Client: The target is carboxymuconolactone decarboxylase from Burkholderia: MNPIEQNADLLHLFNPDGVRLANETVRPVFPDLVDKLASDIYGYAYRRPGIDLKTRHLVTLGVISAMGGCENQLRFQLGAALHLGISVEQIREVFIQVQVFAGNARAFNAAAIFKSVADEFQNNE

The starting antibody Fv is: VH: QVQLVQSGAEVKKPGSSVKVSCKASGGTFSNQVVHWVRQAPGQGLEWIGRINPKYDKTNYNQKFKGRATITADKSTSTAYMELSSLRSEDTAVYYCARPEDDLLGILEYWGQGTLVTVSS VL: QIQLTQSPSSLSASVGDRVTITCSASSSINRVYWYQQKPGKAPKAWIYYTDNLESGVPSRFSGSGSGTDYTLTISSLQPEDFATYYCQQRSKGLATFGGGTKVEIK

Predicted complex (target, then binder):
């Protein structure tokens, strides 16, 4: 089995279409990269027991929000947070950390993206 | 403390329509999603559809397409479900239900149910 | 549209028994919800996001599963657990209930 199939459990947990999206939209452009990303993210990082899955995902949201320029990934990972059952209150706490350590502009941009994600989630779930 | 109160039981003839109301009280529900679910005697739960009043968006179980119409009146915090071309197999208890948190989505609040009996 | 098949449709068990109810989806989903219904009453929210107990639900209840296969487990059945249990999924603005599992106490 390739790394996408080996990690289908986490991919589906993050997004119901996760396996399909990886194979249909990413693999045609980046075949080796998609397998490496699946192995590193879902086969390694998100399987580590040191912090639970939701806590690890909050760290991911903080990193991507603070970086900027990663809008497509931020949208995906905020959607995954909702699929994982992370609360709006917890996501807001991530934006507070981003505001203090990375600045207001990064935090407001992340919050605006989250509003769009939450609206789409409510309409499709 | 949050309550969903439905309209009373109805007896209808085949081919007619019924409109069931569901009024929310004890909270702020003017823009929250409302689901309609029915249960025929001795049978399981069957989802009819939902309305999101914030976006004026409805979704229906395909089984009821063309027969069910779900609407909401935000000023009265009341949702409605109308079922047309009634048949005897539409005899059921009709429930409205709402989540507390639309993002979590579990239906935490249920109305008392409205018995609709379709008979000649 | 996704179909949910619950198994068994009914069961009888003794107080103290471990009871497992299954919910199988026709295609992969990422979570289920569970409801408890007693005769003559509206359903009650019981478990959300596969494994999170609603407030007031006894700790003897648990949920698990992924992909197409989900379970509700009662570790030590009590007389008040006699009810019908329904699973539900939601995706793409649609919802589906399973057919229900009636739990009877011997």
């Amino acid at each position: 089995m390739n790394p996408i199939e080996q990690n289908a459990d986490l991919l589906h947990l993050f997004n119901p279409d996760g396996v399909r999206l990886a194979n249909e939209t990413v693999r045609p452009v980046f075949p080796d990269l998609v397998d490496k990303l699946a192995s590193d993210i879902y086969g390694y990082a998100y399987r580590r027991p040191g912090i639970d899955l939701k806590t690890r995902h909050l760290v991911t949201l903080g990193v991507i929000s603070a970086m900027g320029g990663c809008e497509n990934q931020l949208r995906f990972q905020l959607g995954a947070a909702l699929h994982l059952g992370i609360s709006v209150e917890q996501i807001r706490e991530v934006f507070i950390q981003v505001q203090v350590f990375a600045g207001n502009a990064r935090a407001f941009n992340a919050a605006a993206i989250f509003k769009s994600v939450a609206d789409e989630f409510q309409n499709n779930e | 403390q949050v309550q969903l109160v439905q309209s009373g039981a109805e007896v209808k003839k085949p081919g007619s329509s019924v409109k069931v109301s569901c009024k929310a009280s004890g909270g702020t529900f003017s823009n929250q999603v409302v689901h309609w679910v029915r249960q025929a005697p001795g049978q399981g739960l069957e989802w009819i559809g939902r309305i999101n009043p914030k976006y004026d968006k409805t979704n229906y179980n395909q089984k009821f397409k063309g027969r069910a119409t779900i609407t909401a009146d935000k000023s009265t915090s009341t949702a409605y479900m109308e079922l047309s071309s009634l048949r005897s197999e539409d005899t059921a208890v009709y429930y409205c239900a709402r989540p507390e948190d639309d993002l979590l989505g579990i239906l935490e609040y249920w109305g008392q149910g409205t018995l609709v009996t379709v008979s000649s | 549209q996704i179909q949910l098949t619950q198994s068994p449709s009914s069961l009888s068990a003794s107080v103290g028994d471990r009871v497992t109810i299954t919910c199988s989806a026709s295609s992969s989903i990422n979570r289920v919800y569970w409801y408890q219904q007693k005769p003559g009453k509206a359903p009650k929210a019981w478990i959300y996001y596969t494994d999170n107990l609603e407030s007031g639900v006894p700790s003897r209840f648990s949920g698990s599963g992924s992909g197409t296969d989900y379970t509700l487990t009662i570790s030590s059945l009590q007389p008040e657990d006699f009810a019908t249990y329904y699973c539900q999924q939601r995706s793409k603005g649609l919802a589906t209930f399973g057919g229900g599992t009636k739990v009877e106490i011997k």

Consultant: All structures and binding effects here are computed, not measured.

Client: I number each chain sequentially, with H: for heavy, L: for light and no prefix for the target. L:Y49 hydrogen-bonds to the L82 backbone and lies against H83, L84 and G85, while L:S91 grazes N124 and E125. Should we expect L:Y49->W/L:S91->N to improve binding?

Consultant: No, expect a decline. The design cannot be placed reliably on the target. Tryptophan may be too bulky here, though either replacement could be responsible.

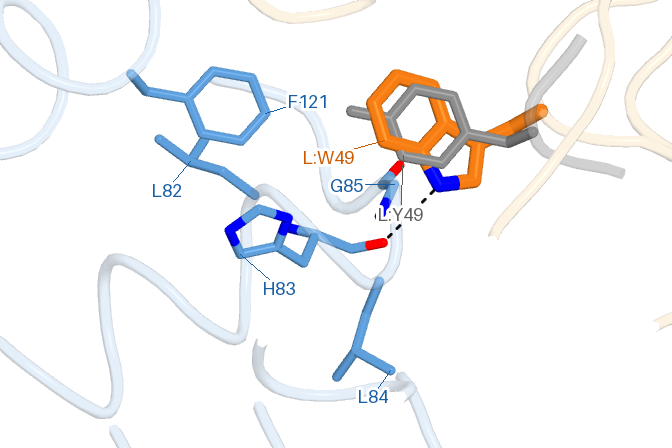
L:Y49->W beside L82, H83, L84 and G85, with the old side chain gray, the new one orange and target residues blue. Only one of the repeated predictions is pictured each time, with dashes for its possible hydrogen bonds; the description keeps to bonds found in a majority of the models.

Client: L:N52 just reaches the target's K54. Is changing it alongside the same tyrosine, as L:Y49->M/L:N52->D, a gain, a loss or neutral?

Consultant: A large predicted loss, with no dependable structure. Methionine, like tryptophan, lacks tyrosine's hydroxyl, which may matter, but the aspartate's effect cannot be separated out.

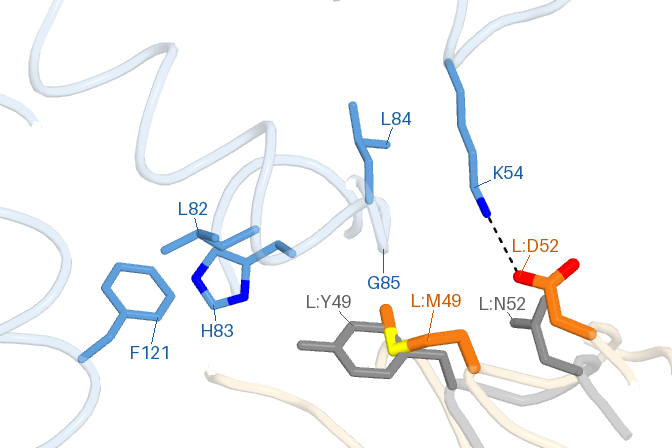
L:Y49->M/L:N52->D with the target's K54, L82, H83 and G85.

Client: H:Y55 hydrogen-bonds to D119 and rests against it and N123; H:P53 makes no lasting contact. True or false: H:P53->L/H:Y55->K weakens binding.

Consultant: True, it is predicted to become much weaker. The new contacts are uncertain. Losing the ring may cost packing, and losing proline may loosen CDR-H2.

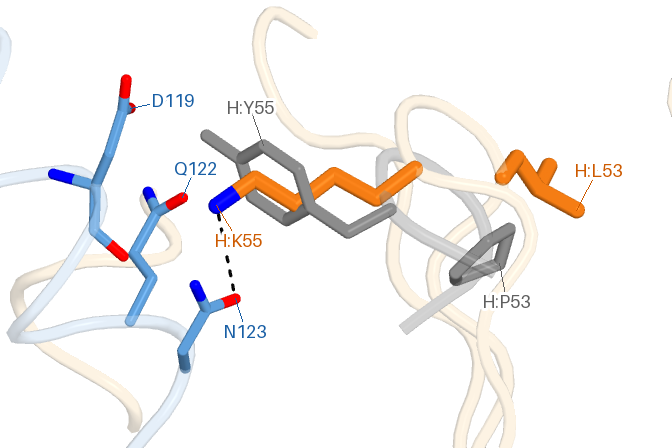
H:P53->L/H:Y55->K with D119, Q122 and N123.

Client: Next to that tyrosine, H:K54 sits near the similarly charged K115. What would happen with H:K54->V/H:Y55->F?

Consultant: Binding would probably weaken sharply, and no clear pose emerges. Keeping a ring and removing a possible repulsion is apparently not enough; the hydroxyl, the lysine or both may be useful.

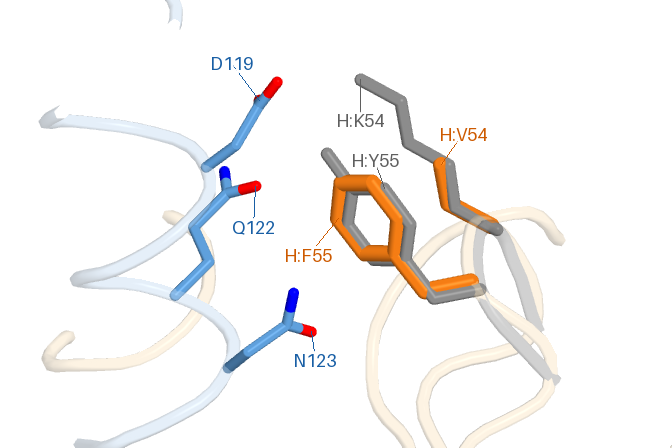
H:K54->V/H:Y55->F overlaid on the earlier design's pose, with D119, Q122 and N123.

Client: Neither H:G105 nor H:E108 in CDR-H3 steadily touches the target. Should we expect improvement from H:G105->V/H:E108->H?

Consultant: Yes, improvement is expected, and this design becomes the current lead. H:V105 nestles against F121 and E125, while H:H108 makes no regular contact. Valine plausibly supplies nonpolar surface that glycine lacks, although the gain belongs to the pair. Elsewhere, H:N31 and H:V33 engage Q122, and H:D102 forms a backbone hydrogen bond with V88. H:L103 leaves A118 and Q122, and L:N30 loses its bond to H83.

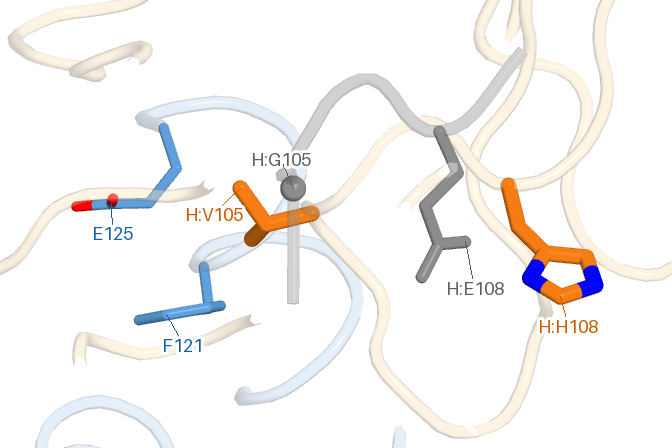
H:G105->V/H:E108->H with F121 and E125.

Client: Beside that valine, H:L104 contacts L82 and V88, and its backbone bonds to Q122. How would you label H:L104->N/H:V105->I: gain, loss or neutral?

Consultant: A large predicted loss, without a trustworthy pose. Polar asparagine probably suits that hydrophobic patch poorly, and isoleucine might crowd F121.

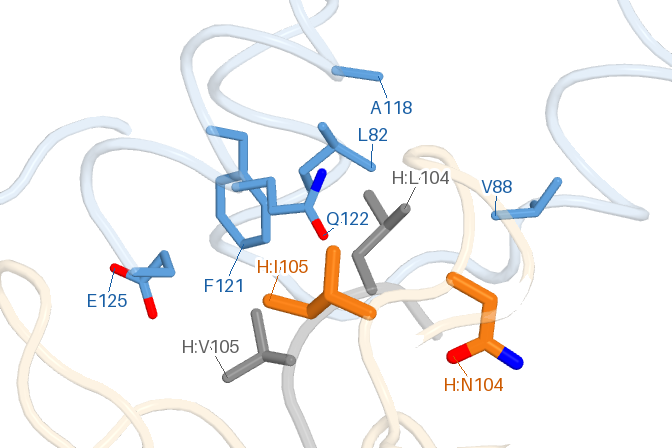
H:L104->N/H:V105->I with L82, V88, F121 and Q122.

Client: H:N52 hydrogen-bonds to N123, and H:L103 now only brushes S87. True or false: H:N52->D/H:L103->G makes a weaker binder.

Consultant: True, far weaker in the prediction. H:D52 hardly reaches N123, H:G103 has no stable contact, and H:D102 loses its bonds to the V88 and E89 backbones. Aspartate lacks asparagine's hydrogen-bond donor, and glycine may make CDR-H3 too flexible.

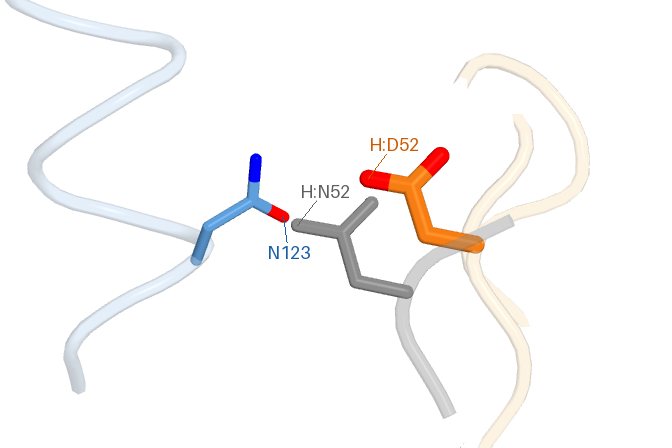
H:N52->D with N123.

Client: H:Y55 still rests on D119 and N123, and framework residue L:Y48 skims G85. Suppose we introduce H:Y55->P/L:Y48->W.

Consultant: Binding would probably fall steeply. The placement is too uncertain to show why, but proline could distort CDR-H2, and tryptophan may not fit beside G85.

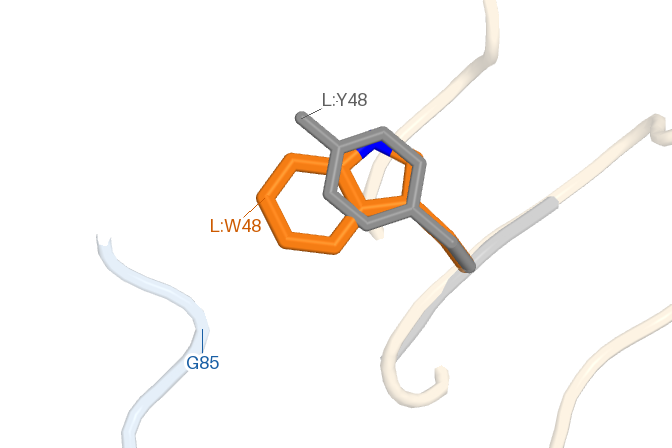
L:Y48->W overlaid on the earlier design's pose, with G85.

Client: H:E100 has no consistent contact, and H:L103 has only its light touch on S87. Should H:E100->S/H:L103->T improve the binder?

Consultant: Yes, expect improvement; both replacements join the current lead. Neither new residue steadily contacts the target, so the effect may be indirect, perhaps through loop shape or reduced negative charge. H:L104 adds packing against A118, and L:Y33 hydrogen-bonds to E125. In exchange, H:R50 loses its bond to the E125 backbone, and L:Y49 lets go of L82 and L84.

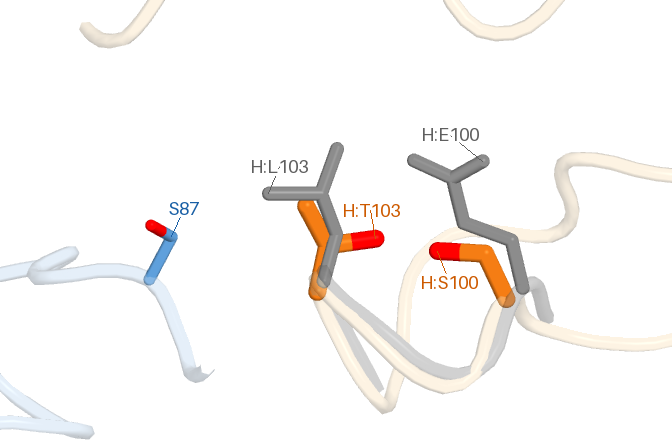
H:E100->S/H:L103->T with S87.

Client: H:L104 now fits against L82, V88 and A118, and H:Y55 against D119 and N123. Is H:Y55->K/H:L104->V a gain, a loss or neutral?

Consultant: A predicted loss. H:K55 forms a salt bridge with E120 and still touches N123. H:V104 keeps the backbone bond and leans on Q122, but gives up all three hydrophobic partners. Valine seems too short for that patch.

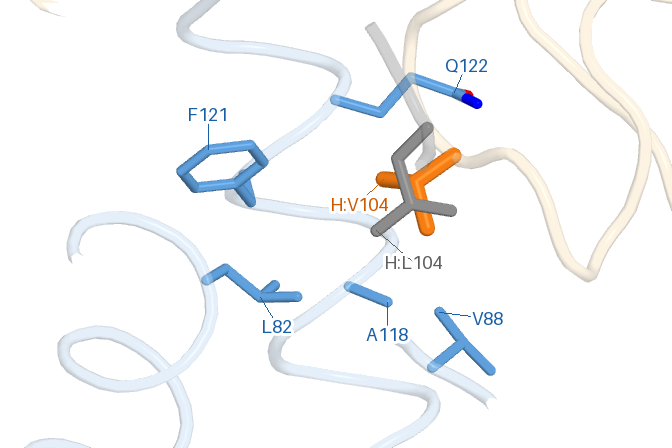
H:L104->V with L82, V88, A118 and Q122.

Client: H:V105 lies against F121 and E125, while L:R31 hydrogen-bonds to H83 and forms a salt bridge with E125. True or false: H:V105->K/L:R31->Y weakens binding.

Consultant: True, modelled binding weakens. H:K105 still touches F121 and bonds to the F121 and N124 backbones, but L:Y31 merely grazes H83. Although H:R50 gains a salt bridge with E125, L:Y33 loses its bond there. Losing L:R31's charge and hydrogen bond may outweigh the additions.

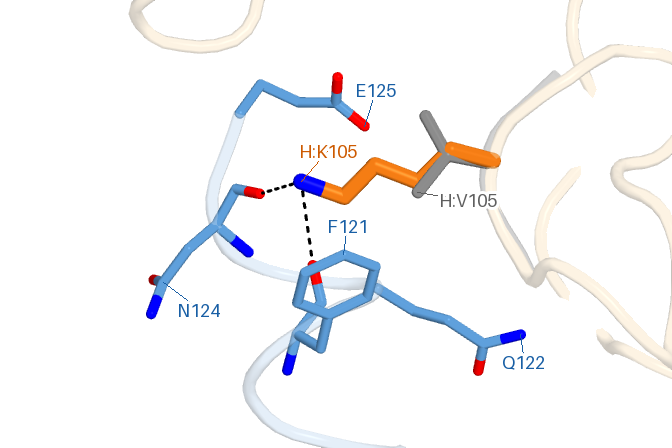
H:V105->K with F121, Q122, N124 and E125.

Client: H:N52 bonds to N123, and L:K92 pairs backbone to backbone with N124. What would H:N52->Q/L:K92->T do?

Consultant: It would probably weaken binding. Both bonds survive, and H:Q52 adds packing against N123, so the direct contacts don't explain the decline. However, H:K54 and H:Y55 lose their contacts with D119, including a salt bridge, so the longer glutamine may displace CDR-H2.

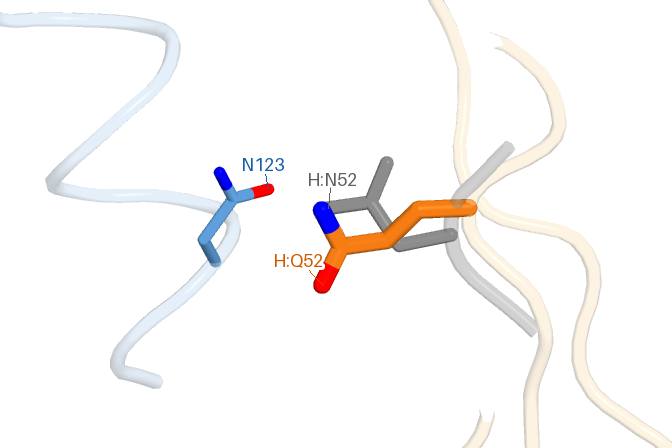
H:N52->Q with N123.

Client: L:N30 touches P16, and H:L104 covers L82, V88 and A118. Should we expect H:L104->T/L:N30->L to help?

Consultant: No, expect a large decline. L:L30 reaches both H12 and P16, but H:T104 retains only the backbone bond to Q122. Smaller, more polar threonine probably leaves the hydrophobic patch unfilled.

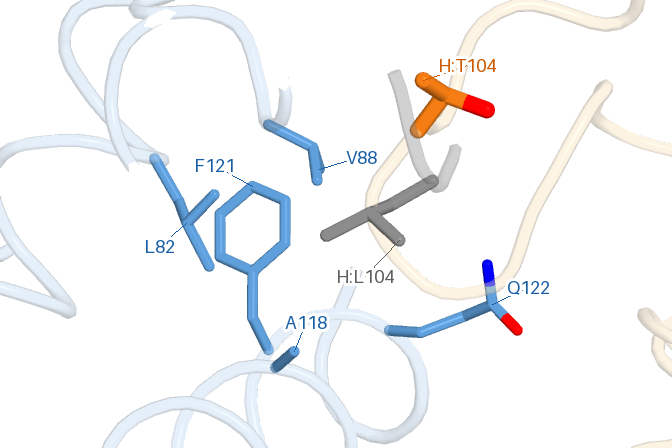
H:L104->T with L82, V88, A118 and Q122.

Client: H:K54, though near K115, forms a salt bridge with D119, and L:R90 lies along E125. Gain, loss or neutral for H:K54->N/L:R90->G?

Consultant: A large predicted loss. H:N54 holds no contact, and L:G90 scarcely meets E125. H:Y55 gains a bond to D119 but leaves N123, and L:G93 loses its backbone bond with N124. Removing two long, positive side chains beside acidic residues is the likely cost.

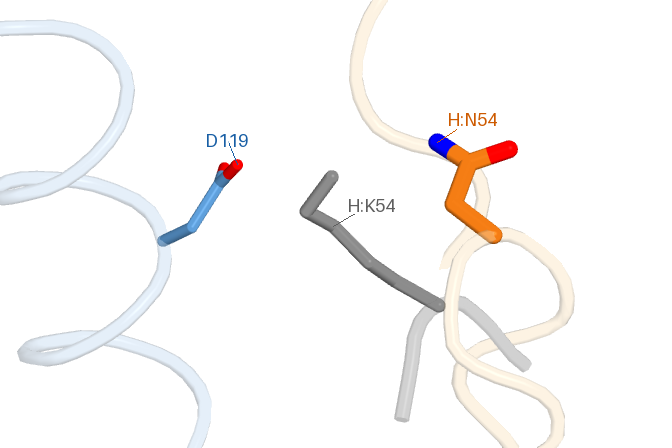
H:K54->N with D119.

Client: Which design is best overall?

Consultant: The one carrying H:E100->S/H:L103->T/H:G105->V/H:E108->H, all in CDR-H3. It is predicted to bind far better than the start, with moderate confidence in its interface.

Its sequence is: VH: QVQLVQSGAEVKKPGSSVKVSCKASGGTFSNQVVHWVRQAPGQGLEWIGRINPKYDKTNYNQKFKGRATITADKSTSTAYMELSSLRSEDTAVYYCARPSDDTLVILHYWGQGTLVTVSS VL: QIQLTQSPSSLSASVGDRVTITCSASSSINRVYWYQQKPGKAPKAWIYYTDNLESGVPSRFSGSGSGTDYTLTISSLQPEDFATYYCQQRSKGLATFGGGTKVEIK

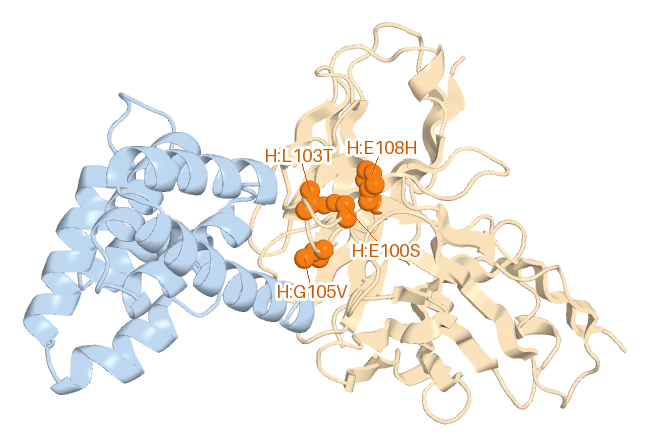
The final complex, with the target pale blue, the binder pale orange and side chains that differ from the start as orange spheres.

Client: What does this target want from a binder?

Consultant: Replacements come in pairs, so individual preferences are inferred. The predictions favor leucine at H:104 against L82, V88 and A118, and compact, nonpolar valine at H:105 against F121, with small polar residues at H:100 and H:103. They favor positive side chains at H:54 for D119 and at L:31 and L:90 for E125, asparagine at H:52 for N123, and tyrosines at H:55 and L:49. H:R50 and the CDR-L3 backbone hold the target's backbone from Q122 to N124.

They disfavor shorter or polar residues at H:104, changes to CDR-H2, and removing the positive charges beside D119 and E125, even when new contacts appear elsewhere.